# Nanobody mutations against ribosomal protein bS20

The target was small ribosomal subunit protein bS20, from unclassified Candidatus Dependentiae: MANTKSAKKNIRKSEQRRLVNASRRTAVKTSIKKVNVALEAGATKEVAEQLLRTVSAELGRAKSKGTIHRNAAARRMSRLAKKVAGAYATK

The starting binder was a 124-residue nanobody: QVQLVESGGGLVQAGGSLRLSCAASGRTSSIKNIGWFRQAPGKEREFVAAIIKLIDAAYYADSVKGRFTISRDNAKNTVYLQMNSLKPEDTAVYYCAAQARVSRVHREEDYDYWGQGTQVTVSS

Predicted structure:
């Protein structure tokens, strides 16, 4: 028979974890959107690279907290970095 | 659907300063980027500065970099162009323009809404 006080504590912990994970996923998505908006608008290489560093930090945080699988984080970062490099490649 | 009204133009001596305002009204939530262009008599309209709303990043034509500053007041739906160290070659009609979708900010053909313009005259 479960302790009612202990069961209520576990429910509150689970809800807090869910909100934090959702916030992390949103932060990742927003940081990626900012890179894509910068490329589309014609931002300087320096601005795009700074935004890319923010994506790297957000993906690293999401990976270490278990919000995103390490393979998915690596794949997203690699694709985005190639896109930024291609947008500013010297011809 | 979106109306842009420029203000703050006028006559100023070389070396002086002016601040232009661009007040947006209507469906302002649809605006993604806001820019300033200028047209001197007998010349084509040219890019001056723009701000990308999502990333709060400013862009400047080389001829104004270091002298002009674009800024935004979200609460007032207003964009400002602070013009310092003005030169006679800055004399032009200045236009505010807005993009309803993200596109290259220096390309005037990609702007969906335009103000009527405000005259800036810089005397020697």
């Amino acid at each position: 028979m479960a302790n009612t006080k202990s069961a209520k504590k576990n429910i509150r912990k689970s809800e807090q974890r869910r909100l934090v994970n959702a916030s992390r996923r949103t932060a990742v998505k927003t940081s990626i959107k900012k890179v894509n908006v910068a490329l589309e608008a014609g931002a300087t290489k320096e601005v795009a690279e700074q935004l890319l560093r923010t994506v790297s930090a957000e993906l690293g945080r999401a990976k270490s907290k278990g919000t995103i699988h390490r393979n998915a984080a690596a794949r997203r970062m690699s694709r985005l970095a190639k896109k930024v490099a291609g947008a500013y490649a010297t011809k | 659907q979106v109306q842009l009204v420029e203000s703050g133009g006028g006559l100023v001596q070389a070396g002086g300063s002016l601040r232009l305002s661009c007040a947006a009204s209507g469906r302002t939530s649809s605006i993604k980027n806001i820019g300033w262009f200028r047209q001197a008599p007998g010349k084509e309209r040219e890019f001056v500065a723009a701000i990308i709303k999502l990333i709060d990043a400013a862009y400047y034509a080389d001829s104004v970099k270091g002298r002009f500053t674009i800024s935004r007041d979200n609460a007032k739906n207003t964009v400002y162009l602070q013009m310092n160290s003005l030169k006679p070659e800055d004399t032009a009609v200045y236009y505010c323009a807005a993009q309803a979708r993200v596109s290259r900010v220096h390309r005037e053909e990609d702007y969906d809404y335009w103000g009527q313009g405000t005259q800036v005259t810089v005397s020697s």

The site lay on helical target residues T30, K33, K34, V37, A38, E40, A41, V47 and L51, with a loop at G42 and A43. The nanobody, numbered sequentially here, met it through CDR2 and CDR3. Every structure and effect below was predicted, with no binding measurements involved.

Each candidate was made from, and compared with, the parent sequence, meaning the best design up to that point. Its mutations were carried forward only if it scored higher.

## 1. A58T

The A58T candidate scored below the starting design. Neither alanine nor threonine at this CDR2 position made steady contact with the target, so the contacts did not explain the loss.

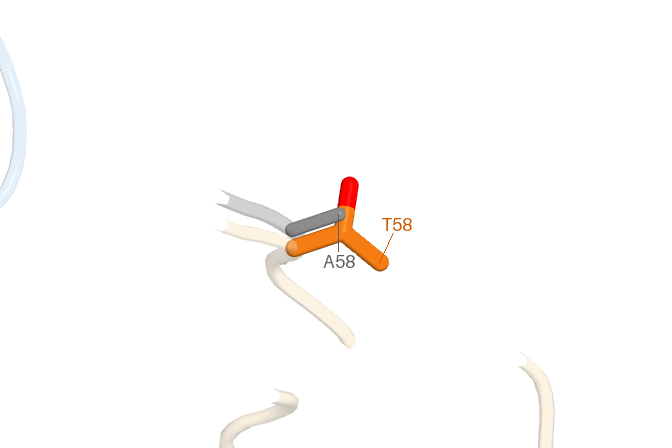
A58T, with no target residue near enough to draw; close-ups show the old side chain in gray, the new one in orange and target residues in blue. The close-ups each come from a single predicted structure, whose polar contacts are dashed; the description keeps to bonds found in a majority of the models.

## 2. I52L

I52L was predicted to impair binding severely. I52 in CDR2 had packed against target A41, whereas the leucine variant could not be docked with confidence. The two side chains are equally large but branch at different carbons, which suggests that shape mattered here as well as hydrophobicity.

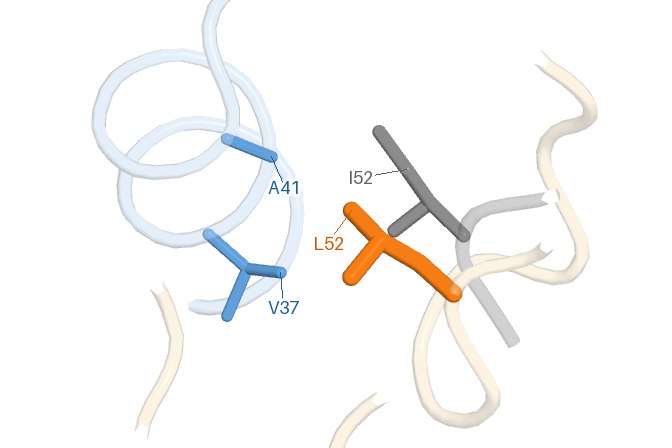
I52L with target V37 and A41.

## 3. I55V and S103F

With I55V and S103F, predicted binding was greatly reduced. I55 in CDR2 had rested on target K34, A38 and L51, while S103 in CDR3 only grazed target E40 and A41. No reliable pose emerged for the variant. Valine may have been too short or phenylalanine too bulky, and the two effects could not be separated.

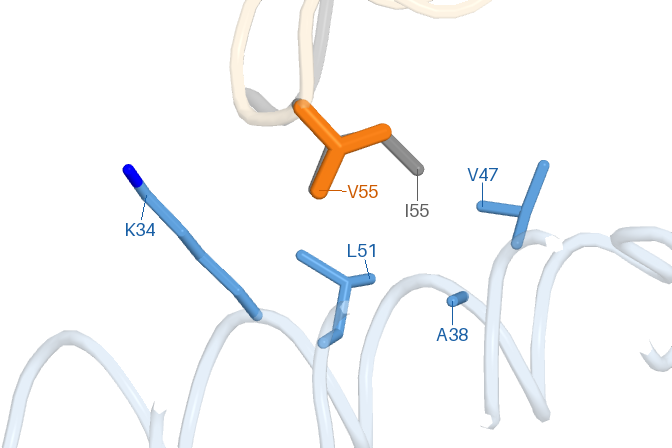
I55V with target K34, A38, V47 and L51, the variant overlaid on the parent's pose.

## 4. V102I and S103I

Together, V102I and S103I underperformed badly in silico. V102 had packed against target V37, E40 and A41, with S103 at the fringe of the same patch. The variant's placement was uncertain. Enlarging two neighbouring CDR3 residues may have crowded the helix, though neither mutation was tested alone.

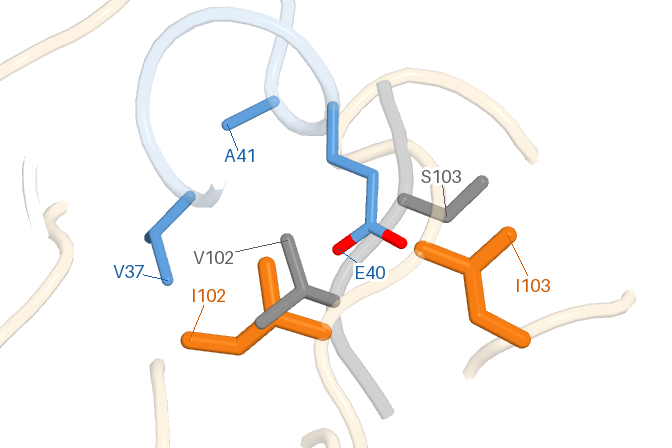
V102I and S103I with target V37, E40 and A41.

## 5. L54F and A58T

The candidate carrying L54F and A58T outperformed the parent sequence in silico. F54 in CDR2 lay against target K33, K34 and V37, as leucine had, and T58 again made no steady contact. Since A58T alone had been unfavorable, the gain probably came from phenylalanine, whose broad ring could cover more of the valine and the lysines' nonpolar stems. Both mutations were carried forward.

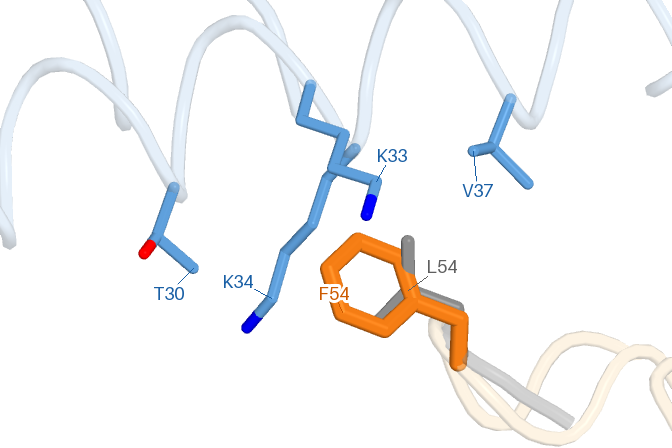
L54F with target T30, K33, K34 and V37.

## 6. R104N

R104N was predicted to bind worse. The CDR3 arginine had only brushed target E40, A41 and G42, while asparagine formed a backbone-to-backbone hydrogen bond with E40. Such a bond needs no particular side chain, and it may not have made up for the loss of a positive charge near the glutamate.

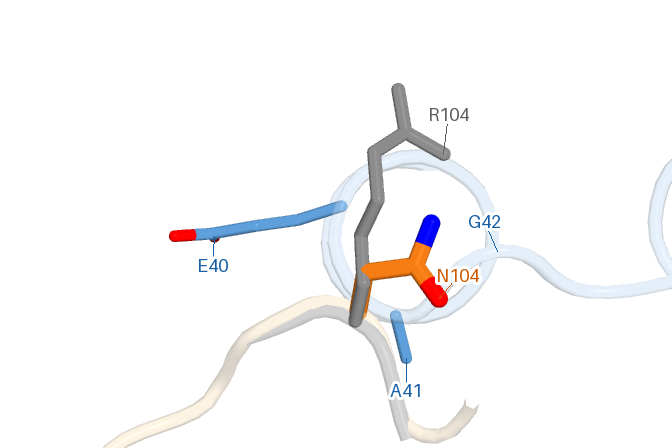
R104N with target E40, A41 and G42.

## 7. F54L and V102T

F54L combined with V102T scored below the parent sequence. L54 kept the contacts with target K33, K34 and V37. T102 still met target E40 and A41 but lost V37, plausibly because a hydroxyl is a poorer partner than a methyl for that nonpolar side chain. Giving up the aromatic ring at binder position 54 may also have contributed.

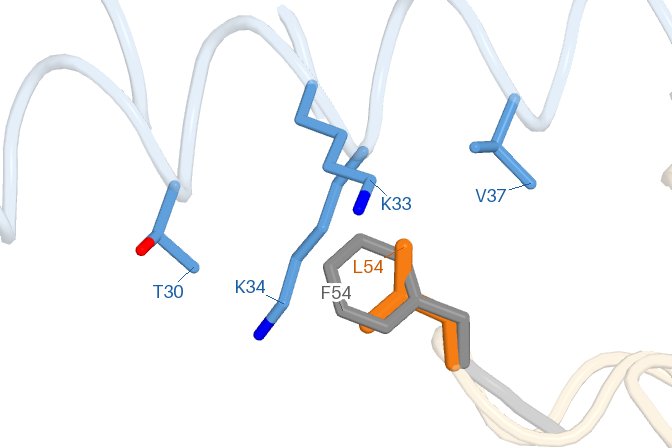
F54L with target T30, K33, K34 and V37.

## 8. R101K

Predicted binding was improved by R101K, which joined the parent sequence. This CDR3 position kept its positive charge and had no steady contact with the target before or after. The contacts gave no reason for the gain, although an indirect effect on the loop was possible.

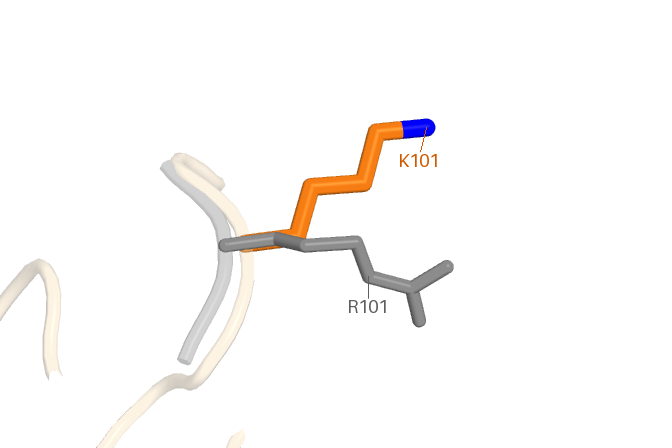
R101K, with no target residue close enough to be shown.

## 9. F54I and S103N

F54I with S103N was predicted to bind much worse. The parent's F54 had covered target K33, K34 and V37, and S103 had sat at the edge of E40 and A41, but the variant yielded no trustworthy complex. Isoleucine may have fitted the helix surface poorly, or asparagine may have needed more room than serine.

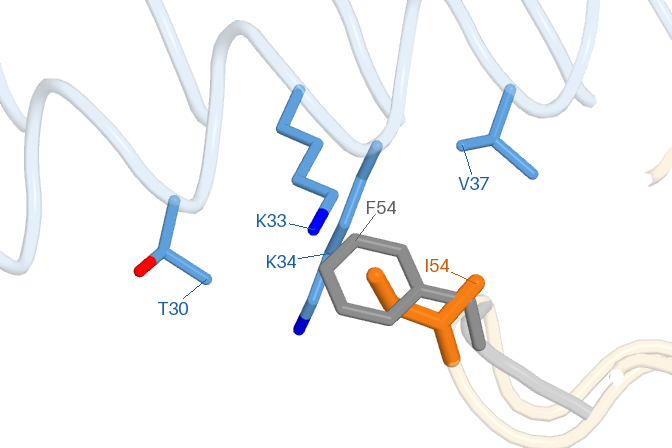
F54I with target T30, K33, K34 and V37.

## 10. N33S

N33S scored far below the parent sequence. N33 in CDR1 had made only glancing contact with target A41, and serine made no steady contact at all. Elsewhere, binder I55 lost target L51, and binder Y59 shifted from target T44 to A43. The backbone hydrogen bond that the parent's R104 now made with target E40 also disappeared. These scattered changes suggest that the asparagine helped position the binding loops.

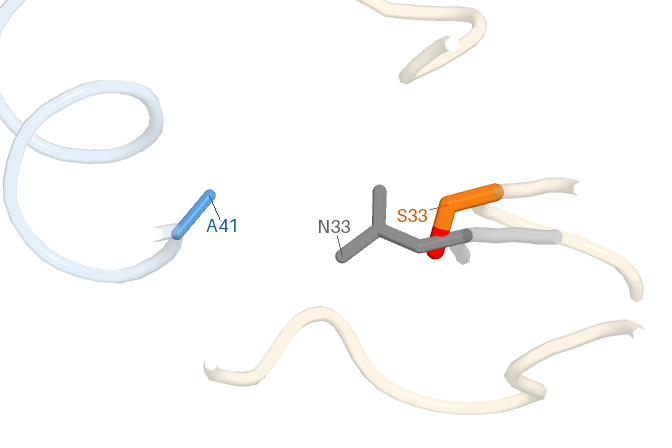
N33S with target A41.

## 11. A57T and V102T

A57T and V102T together underperformed in silico. Threonine at CDR2 position 57 packed against target V47, which alanine had only skimmed, and binder Y59 moved from target T44 to A43. T102 again kept target E40 and A41 but let go of V37. That loss may have outweighed the added packing, though A57T could itself have been unfavorable.

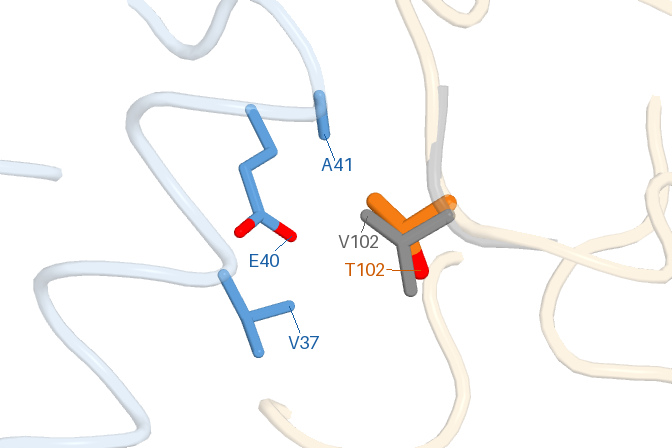
V102T with target V37, E40 and A41.

## 12. I52L and V102E

The pair I52L and V102E sharply reduced predicted binding. I52 had packed against target A41 and A43, whereas leucine scarcely reached A41. E102 retained target V37 but lost E40 and A41, perhaps through repulsion between the glutamates.

The backbone hydrogen bonds from binder R104 to target E40 and from binder V105 to target A41 both vanished. Binder F54 gained target T30, and binder Y59 traded target T44 for A41 and A43. I52L had been very damaging alone, so the share due to V102E was unclear.

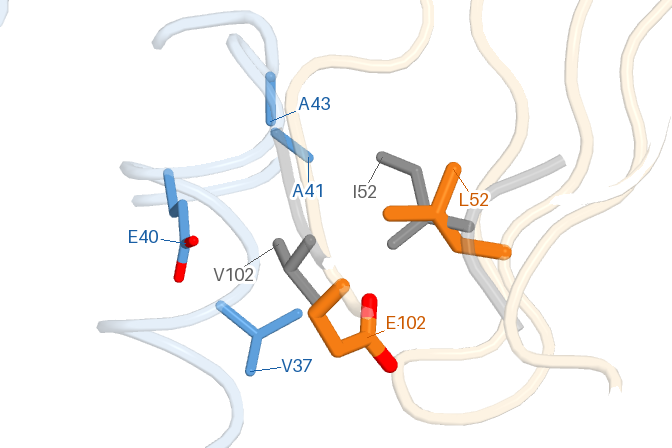
V102E and I52L with target V37, E40, A41 and A43.

## 13. A57Y

A57Y was predicted to impair binding. Tyrosine turned alanine's faint contact with target V47 into real packing, as threonine had. Neither candidate with a larger residue here came out ahead, which hinted that extra bulk carried a cost the contacts did not reveal.

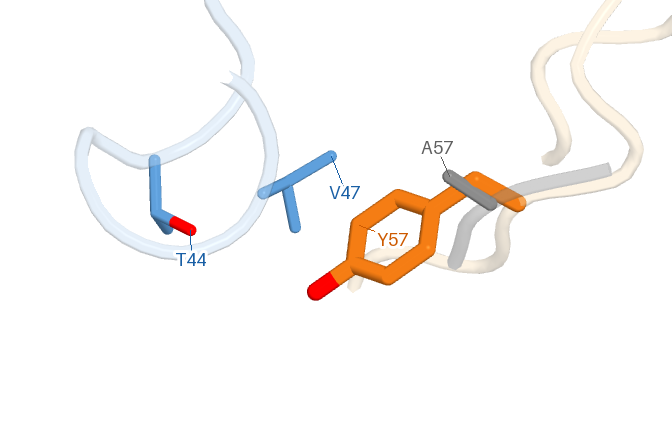
A57Y with target T44 and V47.

## 14. I55M

With I55M, the design scored far below its parent. Isoleucine had nestled among target K34, V37, A38 and L51, and methionine kept all but A38. Binder I52 gained target V37, while binder Y59 exchanged target T44 for A41 and A43. A flexible, unbranched chain probably filled this hydrophobic hollow less snugly than isoleucine.

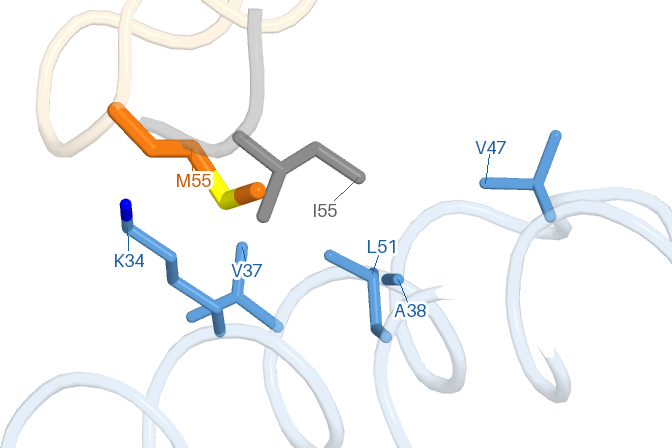
I55M with target K34, V37, A38, V47 and L51.

## 15. Y59V

Y59V was predicted to bind better and was carried forward. The CDR2 tyrosine had leaned on target T44, while valine only lightly touched target G42 and A43. Binder A57 now packed against target V47, and binder V102 lost target A41. Removing the large ring may have let CDR2 settle closer to V47 without a bigger residue at position 57.

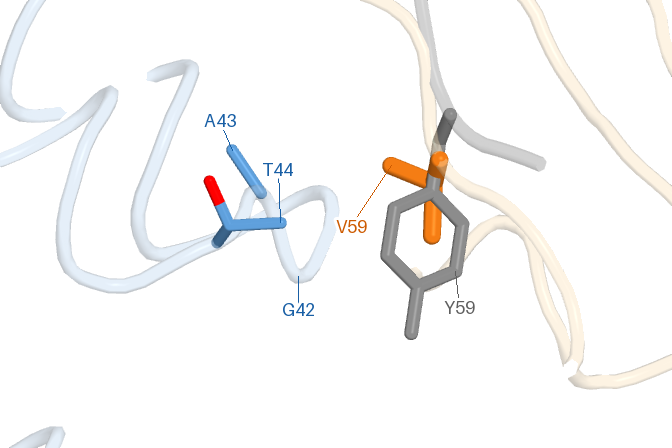
Y59V with target G42, A43 and T44.

## 16. I52D

The I52D candidate underperformed by a wide margin in silico. Isoleucine had packed against target A41 and A43, and with aspartate no dependable binding pose was found. Burying a carboxylate against two methyl groups would probably be costly, since they cannot replace its hydrogen bonds with water.

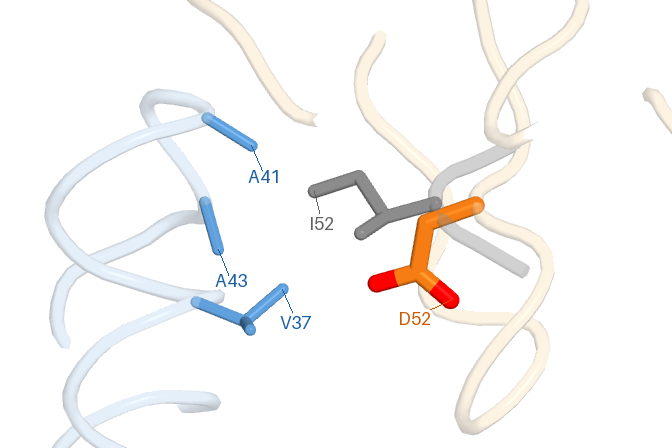
I52D with target V37, A41 and A43, the variant overlaid on the parent's pose.

## 17. S103G

S103G left predicted binding essentially unchanged and was not kept. Glycine, like serine, only grazed target E40 and A41. Binder V105 gained packing against target A41, while binder R104 lost its backbone hydrogen bond with target E40. These changes may have offset each other, and the serine side chain appeared dispensable.

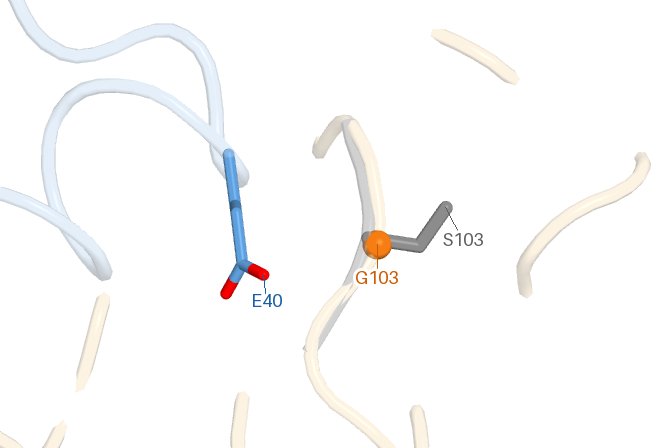
S103G with target E40.

## The best design and what the predictions favor

The best design was candidate 15, which carried L54F, A58T, Y59V and R101K. It scored far above the starting design, and its interface was predicted with confidence.

Its sequence was: QVQLVESGGGLVQAGGSLRLSCAASGRTSSIKNIGWFRQAPGKEREFVAAIIKFIDATVYADSVKGRFTISRDNAKNTVYLQMNSLKPEDTAVYYCAAQAKVSRVHREEDYDYWGQGTQVTVSS

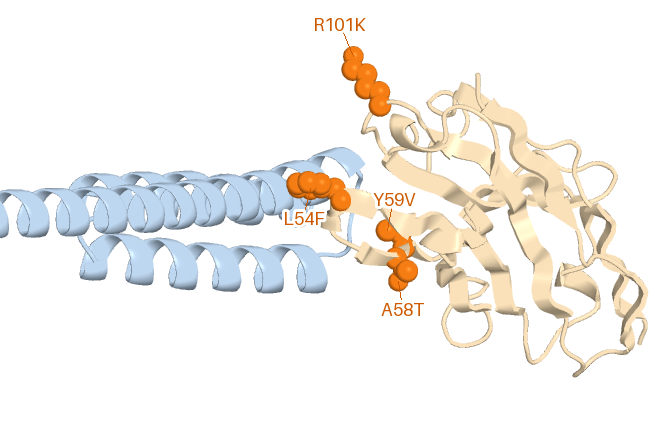
The final complex, with the target in pale blue, the binder in pale orange and the side chains that differ from the start as orange spheres.

The predictions favored a closely fitted hydrophobic CDR2. That meant isoleucine at binder position 52 against target A41 and A43, phenylalanine at 54 across target K33, K34 and V37, and isoleucine at 55 among target K34, V37, A38 and L51. Smaller residues did better nearby, with alanine at binder position 57 beside target V47 and valine rather than tyrosine at 59.

In CDR3, the favored arrangement placed V102 on target V37, with backbone hydrogen bonds from R104 to target E40 and from V105 to target A41. Serine or glycine suited binder position 103. Asparagine at binder position 33 and lysine at 101 were also preferred, despite little or no direct contact.

The predictions argued against aspartate at binder position 52, and even against conservative swaps such as I52L and I55M. Polar residues at 102 and larger ones at 103 also appeared unfavorable, although these were seen only alongside other mutations.